Interviewer: The target is a bacterial TfoX N-terminal domain-containing protein.

Target sequence: MAPKHDGFRDFVLDQLNGLPGLTHRAMFGGYGLYCGRVFFGIIHKGRLYFKTNAATAPRYREREMKRFRPNAKQTLNTYYEVPVDVLEDAGELTIWAQQASNL

Starting nanobody sequence: QVQLVESGGGLVQAGGSLRLSCAASGYTISDGMFGWYRQAPGKERELVAGIQVEIGWLYYADSVKGRFTISRDNAKNTVYLQMNSLKPEDTAVYYCAANPDTSRRFGYWGQGTQVTVSS

In silico complex, binder last:
């Protein structure tokens, strides 16, 4: 049930410790991230993905981030992997997470 | 209160098809997560197919990929499992389950519906 990379989940949650209303739920070998009732993020197989729209997706694409593909037959077009430099900076990660949760 | 009611089980020949339905009340299927589980005699309950409704994230167990399809009808507040090319190994009680997006206890379950596939 829990993914084999539980340490990565814990790292992400710790980085986002300052995000009010953050919760997470296990799903399909990973986790969904919520701010209040808003689903905004995915943890899956050691990677973090945030929700995007037409205005926010370019900053992910400029960093050559890929869309979330949970399996060979499915791509979730509005979820992009968070760049590692953003992931490792708690302040910046929180800003990107807040942006994703407001879409 | 949440209720899930399965229907559509029965006896079918190998190679046949069945469509299971899970009608929900007290819970809106337009958000959250649904799963179809099955339990064969002497075995643990296993997740067969699932959907995270908000973003359309689909899951299928390897044993049913290409044969089973999960779908929903929001107007009827109902989730379906289309089971094609059935095998005797698919014989089990099938349960619909919902995991609402809350901090409360999770795992609402239906009563189960028997699927028996004869060789």
């Amino acid at each position: 049930m829990a993914p084999k990379h539980d340490g990565f989940r814990d790292f992400v949650l710790d980085q986002l410790n300052g995000l009010p209303g953050l919760t997470h739920r296990a799903m399909f070998g990973g986790y969904g991230l919520y701010c209040g009732r808003v689903f905004f993020g995915i943890i899956h197989k050691g990677r973090l993905y945030f929700k995007t729209n037409a205005a926010t997706a370019p900053r992910y694409r400029e960093r050559e981030m890929k869309r979330f593909r949970p399996n060979a037959k499915q791509t979730l077009n509005t979820y992009y992997e968070v760049p590692v430099d953003v992931l490792e900076d708690a302040g910046e990660l929180t800003i990107w997470a807040q942006q994703a949760s407001n879409l | 209160q949440v209720q899930l009611v399965e229907s559509g089980g029965g006896l079918v020949q190998a190679g046949g098809s069945l469509r299971l339905s899970c009608a929900a009340s007290g819970y809106t299927i337009s958000d959250g997560m649904f799963g179809w589980y099955r339990q064969a005699p002497g075995k643990e309950r296993e997740l067969v197919a699932g959907i995270q409704v908000e973003i359309g994230w689909l899951y299928y167990a390897d044993s049913v990929k290409g044969r089973f399809t999960i779908s929903r009808d929001n107007a009827k507040n109902t989730v379906y499992l289309q089971m094609n090319s059935l095998k005797p190994e698919d014989t089990a009680v099938y349960y619909c389950a919902a995991n609402p997006d809350t901090s409360r206890r999770f795992g609402y379950w239906g009563q189960g519906t028997q699927v028996t596939v004869s060789s």

Designer: All structures and binding changes here are computed predictions, not measurements.

Interviewer: Numbering each chain sequentially, the binder's N99 in CDR3 makes a backbone hydrogen bond to the target's R25. Does N99→W retain, exceed or fall short of the starting design's binding?

Designer: It is predicted to retain it. The tryptophan rests against R25, while the binder's D101 gains a salt bridge to target R37 and its T102 meets target Y34. These gains may just offset the lost hydrogen bond. The starting sequence remains the working design.

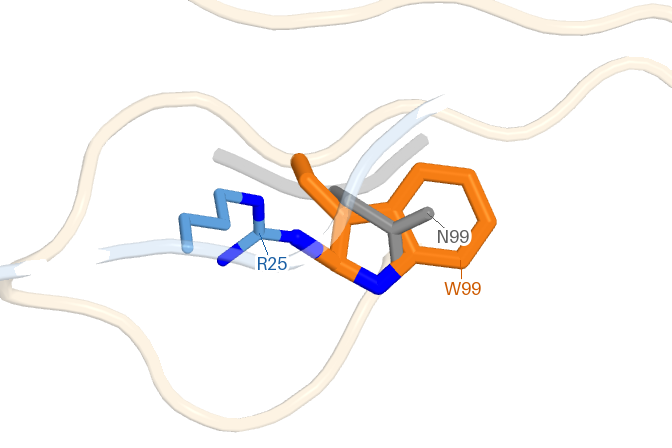
N99→W beside target R25, with the old side chain gray, the new one orange and the target blue. Only one of the repeated predictions is pictured each time, with dashes for its possible hydrogen bonds; the text goes by what most predictions agree on, which may be fewer bonds.

Interviewer: The binder's W57, in CDR2, touches target M27, F28, I42, H44, F68 and P70. Would W57→I make binding worse or better?

Designer: Worse, by prediction. Isoleucine reaches only F68 and P70. It is hydrophobic, but probably too small to span the patch that tryptophan's double ring covers.

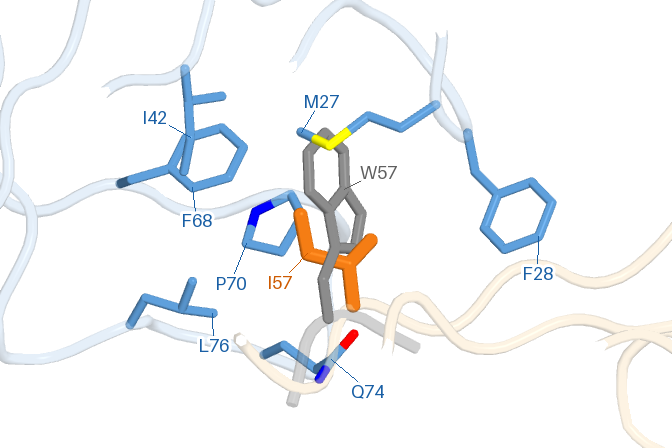
W57→I among target M27, F28, I42, F68 and P70.

Interviewer: After W57→G at that same position, does the binder hold the target more or less tightly?

Designer: Much less tightly, the model suggests. No reliable bound arrangement emerges. Glycine removes the side chain altogether and loosens the backbone, so the binder likely loses an anchor.

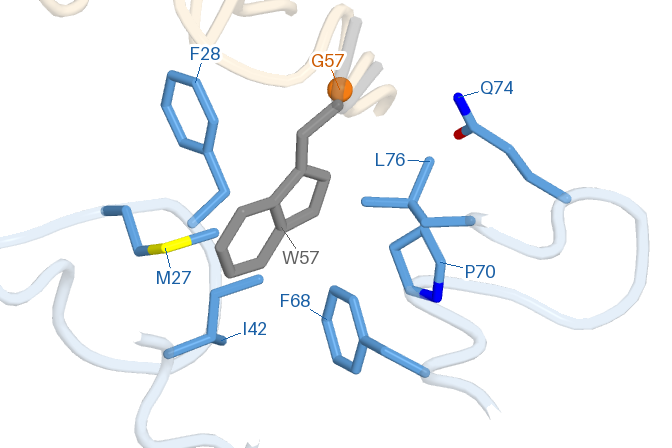
W57→G with target M27, F28, I42, F68 and P70.

Interviewer: Also in CDR2, the binder's I55 sits against target F39, I42, L76 and Y79. What would you expect from I55→V?

Designer: Expect roughly unchanged binding. Valine, one carbon shorter, gives up I42 but keeps the others, which apparently suffices. The working design stays as it is.

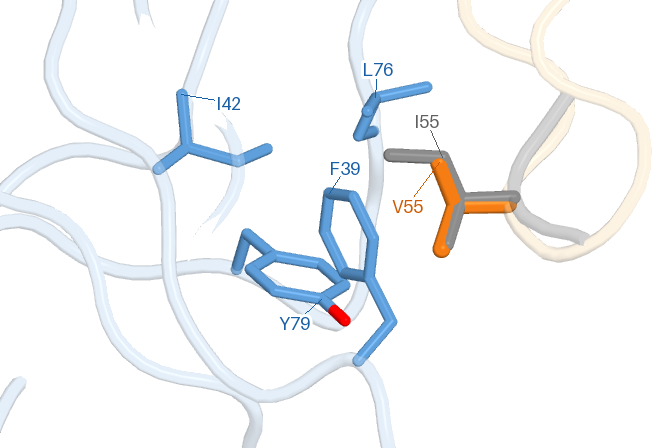
I55→V near target F39, I42, L76 and Y79.

Interviewer: The binder's Y59 leans on target F28, its P100 has a backbone hydrogen bond to target R25, and its F106 has no consistent contact. What happens to affinity with Y59→L + P100→A + F106→Q?

Designer: Predicted affinity falls sharply. L59 still touches F28, A100 loses hold of R25, and Q106 makes no lasting contact. Losing an aromatic partner for F28 or reshaping CDR3 could be responsible, but I can't separate the mutations.

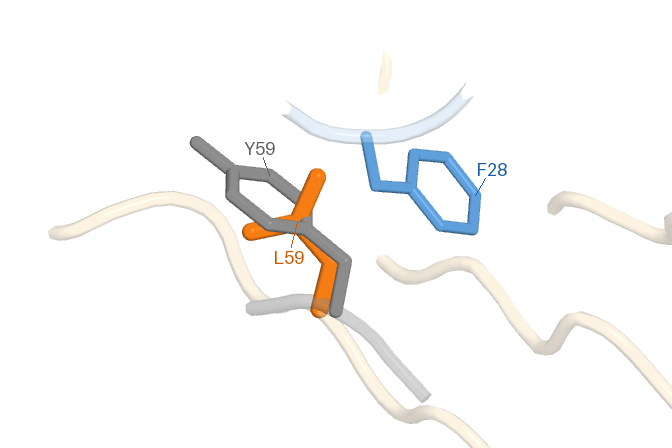
Y59→L next to target F28.

Interviewer: The binder's M33, in CDR1, contacts target M27 and F28. Combined with two mutations we have seen, does M33→L + I55→V + N99→W match, exceed or fall short of the working design?

Designer: It far exceeds it in the prediction and becomes the working design. L33 touches target R25 as well as M27 and F28, V55 keeps F39 and Y79, and W99 lies against R25. The binder's D101 gains a backbone hydrogen bond to R25, and its T102 bonds to target T23 and meets Y34.

Branched leucine may fit more snugly than flexible methionine. The other two mutations were neutral alone, but M33→L has no design of its own, so the gain belongs to the combination.

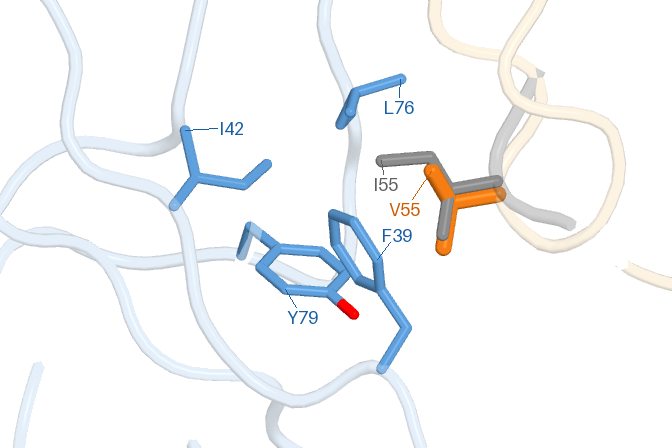
I55→V, one of this design's mutations, with target F39, I42, L76 and Y79.

Interviewer: The binder's G50 grazes target F28, and its L58 touches Q74 and bonds to it through the backbone. Its T102 hydrogen-bonds to target T23 and R25 and contacts Y34. Would G50→L + L58→W + T102→V help or hurt?

Designer: The prediction is that it hurts badly, with no dependable placement on the target. Two mutations add bulk and the third removes a hydrogen-bonding hydroxyl. Any of them could contribute.

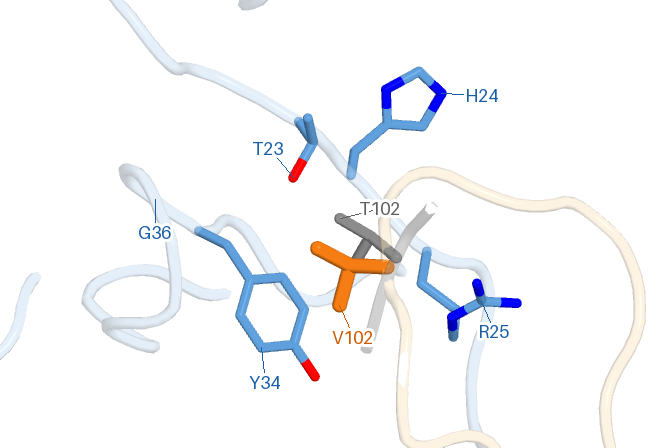
T102→V overlaid on the earlier design's pose, near target T23, R25 and Y34.

Interviewer: The binder's G56 makes a backbone hydrogen bond to target Q74. After G56→Q, is binding tighter or looser?

Designer: Apparently neither, as modelled. The bond survives, presumably because it needs no particular side chain, and glutamine adds no contact. G56 stays.

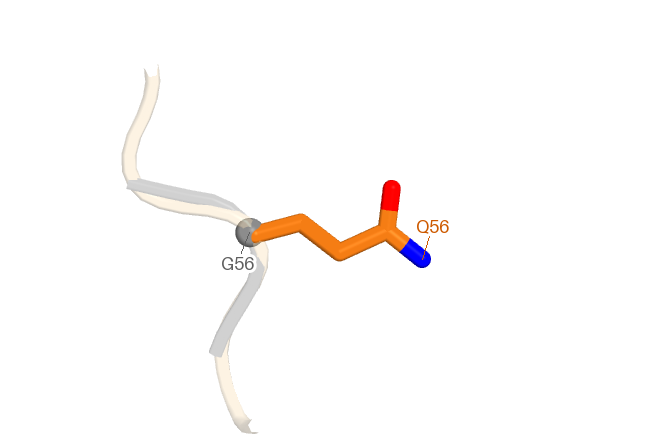
G56→Q, with no target residue near enough to be drawn.

Interviewer: Return to the binder's Y59, against target F28. What would you expect from Y59→R alone?

Designer: Expect much weaker binding. Arginine still touches F28 and even hydrogen-bonds to its backbone. That likely fails to replace the fit between two aromatic rings, and it brings a charge next to a hydrophobic residue.

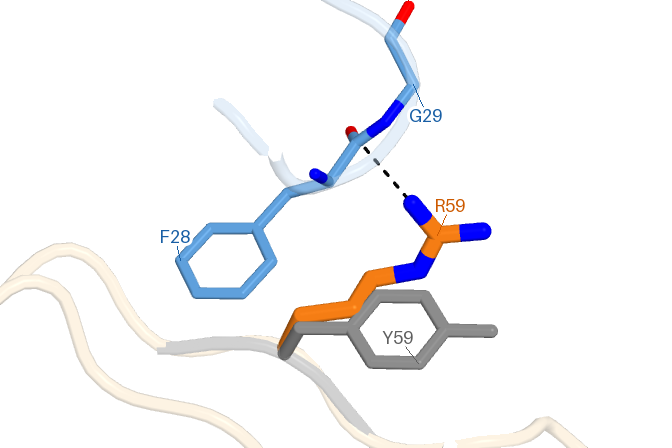
Y59→R beside target F28 and G29.

Interviewer: In CDR3, the binder's D101 has a backbone hydrogen bond to target R25. What happens to affinity with D101→P?

Designer: Predicted affinity rises, and this becomes the working design. Proline settles against target Y34 and R37, and the binder's S103 now bonds to R25 through both backbone and side chain. The binder's T102 lets go of T23 and Y34, and its Q52 leaves target M27. Proline may stiffen the loop in a shape that suits this surface, outweighing those losses.

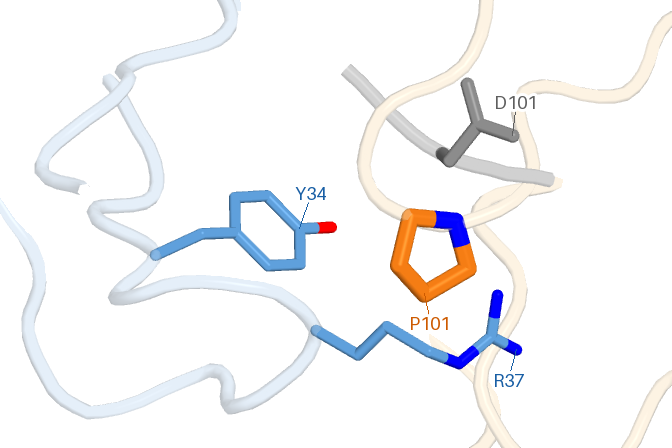
D101→P next to target Y34 and R37.

Interviewer: Take the binder's S103, with those bonds to target R25. Does S103→D keep, surpass or fall below the working design's binding?

Designer: It keeps it, by prediction. Only the backbone bond remains, and aspartate forms no salt bridge with the arginine. The backbone may be what matters most here. S103 stays.

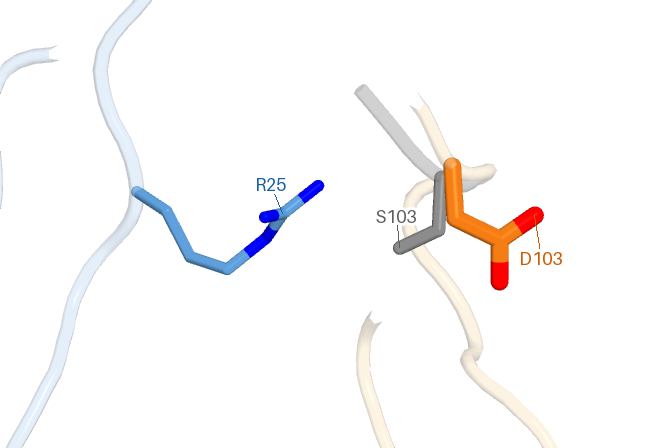
S103→D beside target R25.

Interviewer: The binder's I51, in CDR2, only brushes target F28. Would I51→T be better or worse?

Designer: Worse, according to the model. Threonine brushes F28 too, and the binder's Q52 regains target M27, so the contacts don't explain it. Perhaps isoleucine supports CDR2 from within the nanobody.

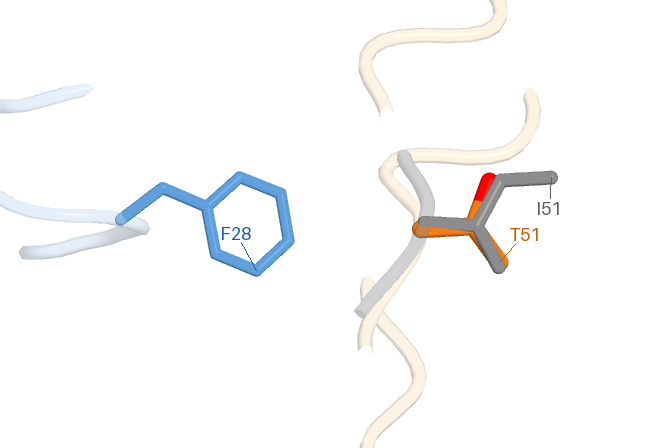
I51→T near target F28.

Interviewer: The binder's F34 and G50 both lie at the edge of target F28, and its P101 rests on target Y34 and R37. After F34→Y + G50→Y + P101→L, is the grip stronger or weaker?

Designer: Far weaker, the prediction says, and no trustworthy complex forms. Crowding at position 50 and a floppier CDR3 are both plausible, but neither is isolated.

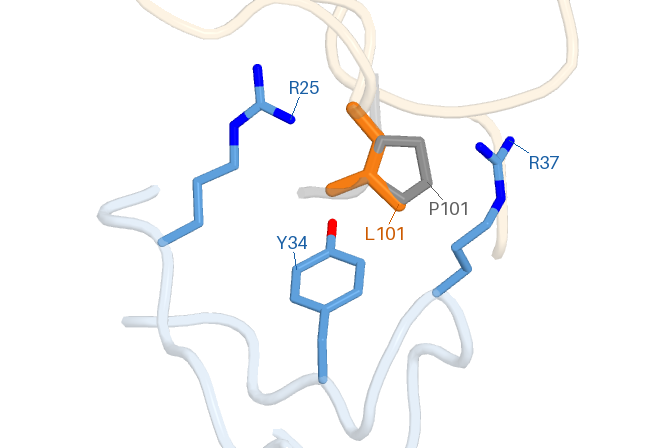
P101→L with target R25, Y34 and R37.

Interviewer: The binder's D31, in CDR1, forms a salt bridge with target R37. Its W57 now reaches target L76 along with its original partners, and P101 is as before. What would you expect from D31→W + W57→L + P101→E?

Designer: Expect a large loss of binding. W31 trades the salt bridge for contact with target Y34 and R37, and L57 keeps only M27 and P70. E101 makes a backbone bond to R25, but the binder's W99 and S103 both release that arginine. Its Q52 picks up target M27 and its E54 picks up Y34, apparently without compensating. The shrunken contact at 57 fits the earlier designs, though blame may be shared.

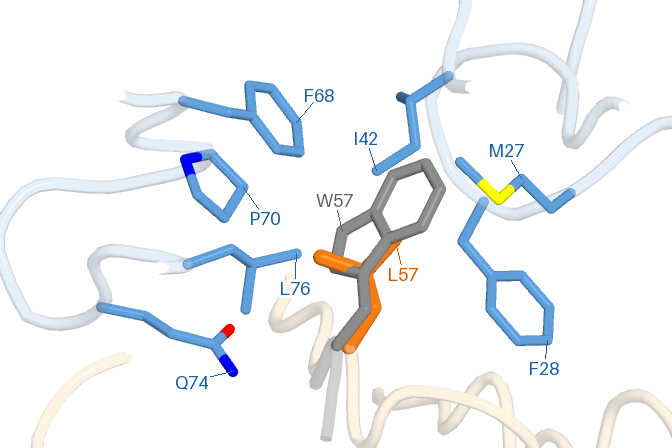
W57→L among target M27, F28, I42, F68, P70 and L76.

Interviewer: The binder's Q52 hydrogen-bonds to target Y34 and touches F39, its V55 sits on F39 and Y79, and W57 covers its usual patch. What does Q52→L + V55→R + W57→V do to affinity?

Designer: Computed affinity drops steeply, and the model finds no convincing way to dock the binder. Together the mutations remove a hydrogen-bonding group, put a charge against aromatic rings and shrink the tryptophan. I can't apportion the loss.

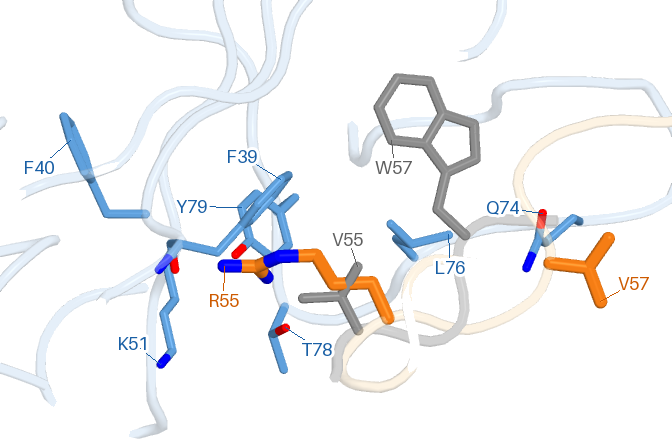
W57→V and V55→R overlaid on the earlier design's pose, near target F39, L76 and Y79.

Interviewer: The binder's E54, in CDR2, makes only glancing contact with target F39 and K51. Does E54→R equal, beat or trail the working design?

Designer: It is predicted to trail it. Arginine puts a positive charge close to the positive K51, so repulsion is the likely cause. Charge can matter even with little direct contact.

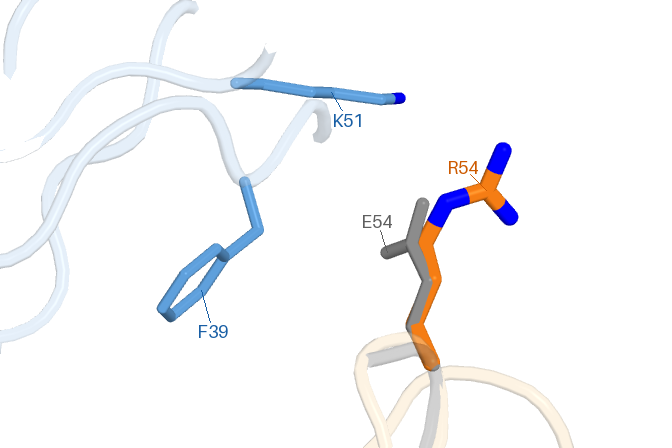
E54→R near target F39 and K51.

Interviewer: Back to the binder's G50, which just grazes target F28. Would G50→L by itself worsen or improve binding?

Designer: Worsen it greatly, by prediction, with no credible bound structure. Glycine probably leaves room for F28 or for neighboring binder side chains. Crowding here could also account for both earlier designs that enlarged this residue.

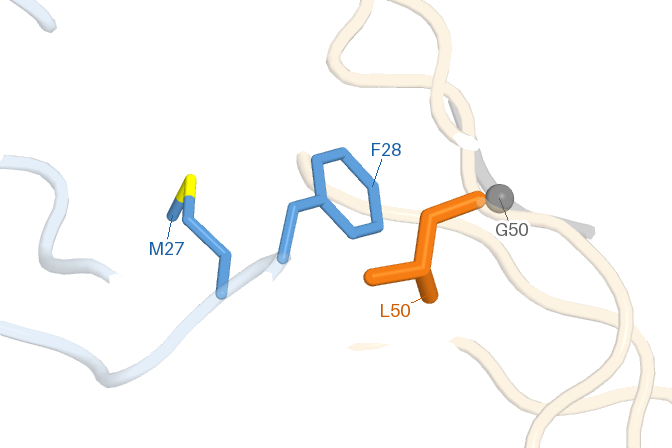
G50→L overlaid on the earlier design's pose, beside target M27 and F28.

Interviewer: The binder's L58 meets target Q74, Y59 meets F28, and P101 meets Y34 and R37. After L58→I + Y59→R + P101→E, is binding more or less avid?

Designer: Much less avid, the model suggests, despite new polar contacts. I58 makes backbone bonds to target N71 and Q74, R59 bonds to F28's backbone, and E101 forms a salt bridge with R25 and a hydrogen bond to Y34. However, the binder's L47 loses F28, its W99 and S103's backbone lose R25, and its R104 comes up against that like charge. Y59→R was costly alone and may explain much of this.

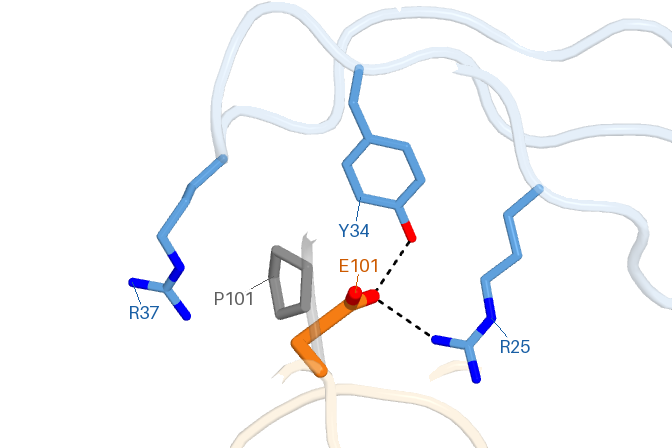
P101→E with target R25, Y34 and R37.

Interviewer: The binder's Y27, in CDR1, scarcely reaches target R37. What would you expect from Y27→W?

Designer: Expect about the same binding. Tryptophan scarcely reaches R37 either, so the bigger ring seems to have nothing more to engage. Y27 stays.

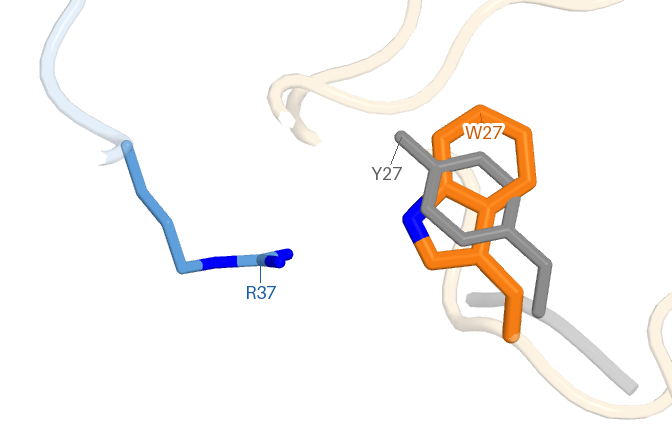
Y27→W near target R37.

Interviewer: Which design is best overall?

Designer: The one carrying M33→L + I55→V + N99→W + D101→P. It is predicted to bind far better than the start, with a confidently modelled interface.

Final sequence: QVQLVESGGGLVQAGGSLRLSCAASGYTISDGLFGWYRQAPGKERELVAGIQVEVGWLYYADSVKGRFTISRDNAKNTVYLQMNSLKPEDTAVYYCAAWPPTSRRFGYWGQGTQVTVSS

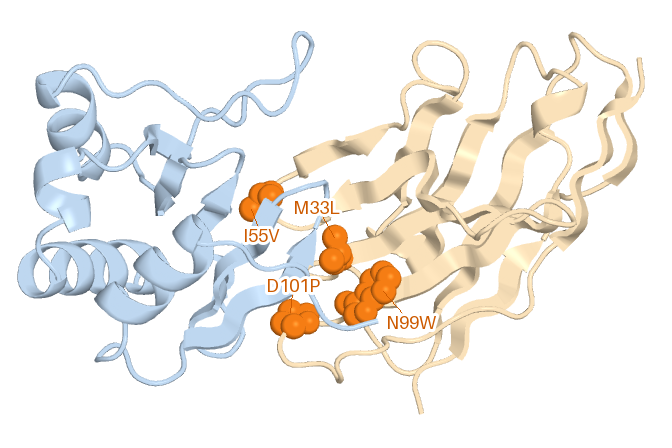
The whole final complex, with the target pale blue, the binder pale orange and the side chains that differ from the start as orange spheres.

Interviewer: What does this target want from a binder?

Designer: The predictions favor close hydrophobic coverage around the target's M27 and F28. On the binder, that means tryptophan at 57, reaching across to target F68 and P70, and tyrosine at 59 against F28, alongside L33 and the framework's L47. Valine or isoleucine at binder position 55 suits target F39 and Y79.

Around the target's R25, Y34 and R37, they favor a binder with proline at 101, a backbone bond from 103 and W99 against R25, though that tryptophan gave no gain alone. The binder's D31 pairs with R37, its Q52 bonds to Y34, and the backbone at 56 and 58 holds target Q74. Binder positions 27, 56 and 103 tolerate the replacements tried.

The predictions argue against shrinking the binder's W57, enlarging its G50, putting arginine at 59 or threonine at 51, and placing a positive charge at 54 near the target's K51. Extra hydrogen bonds and salt bridges do not appear to make up for a poorer fit around F28.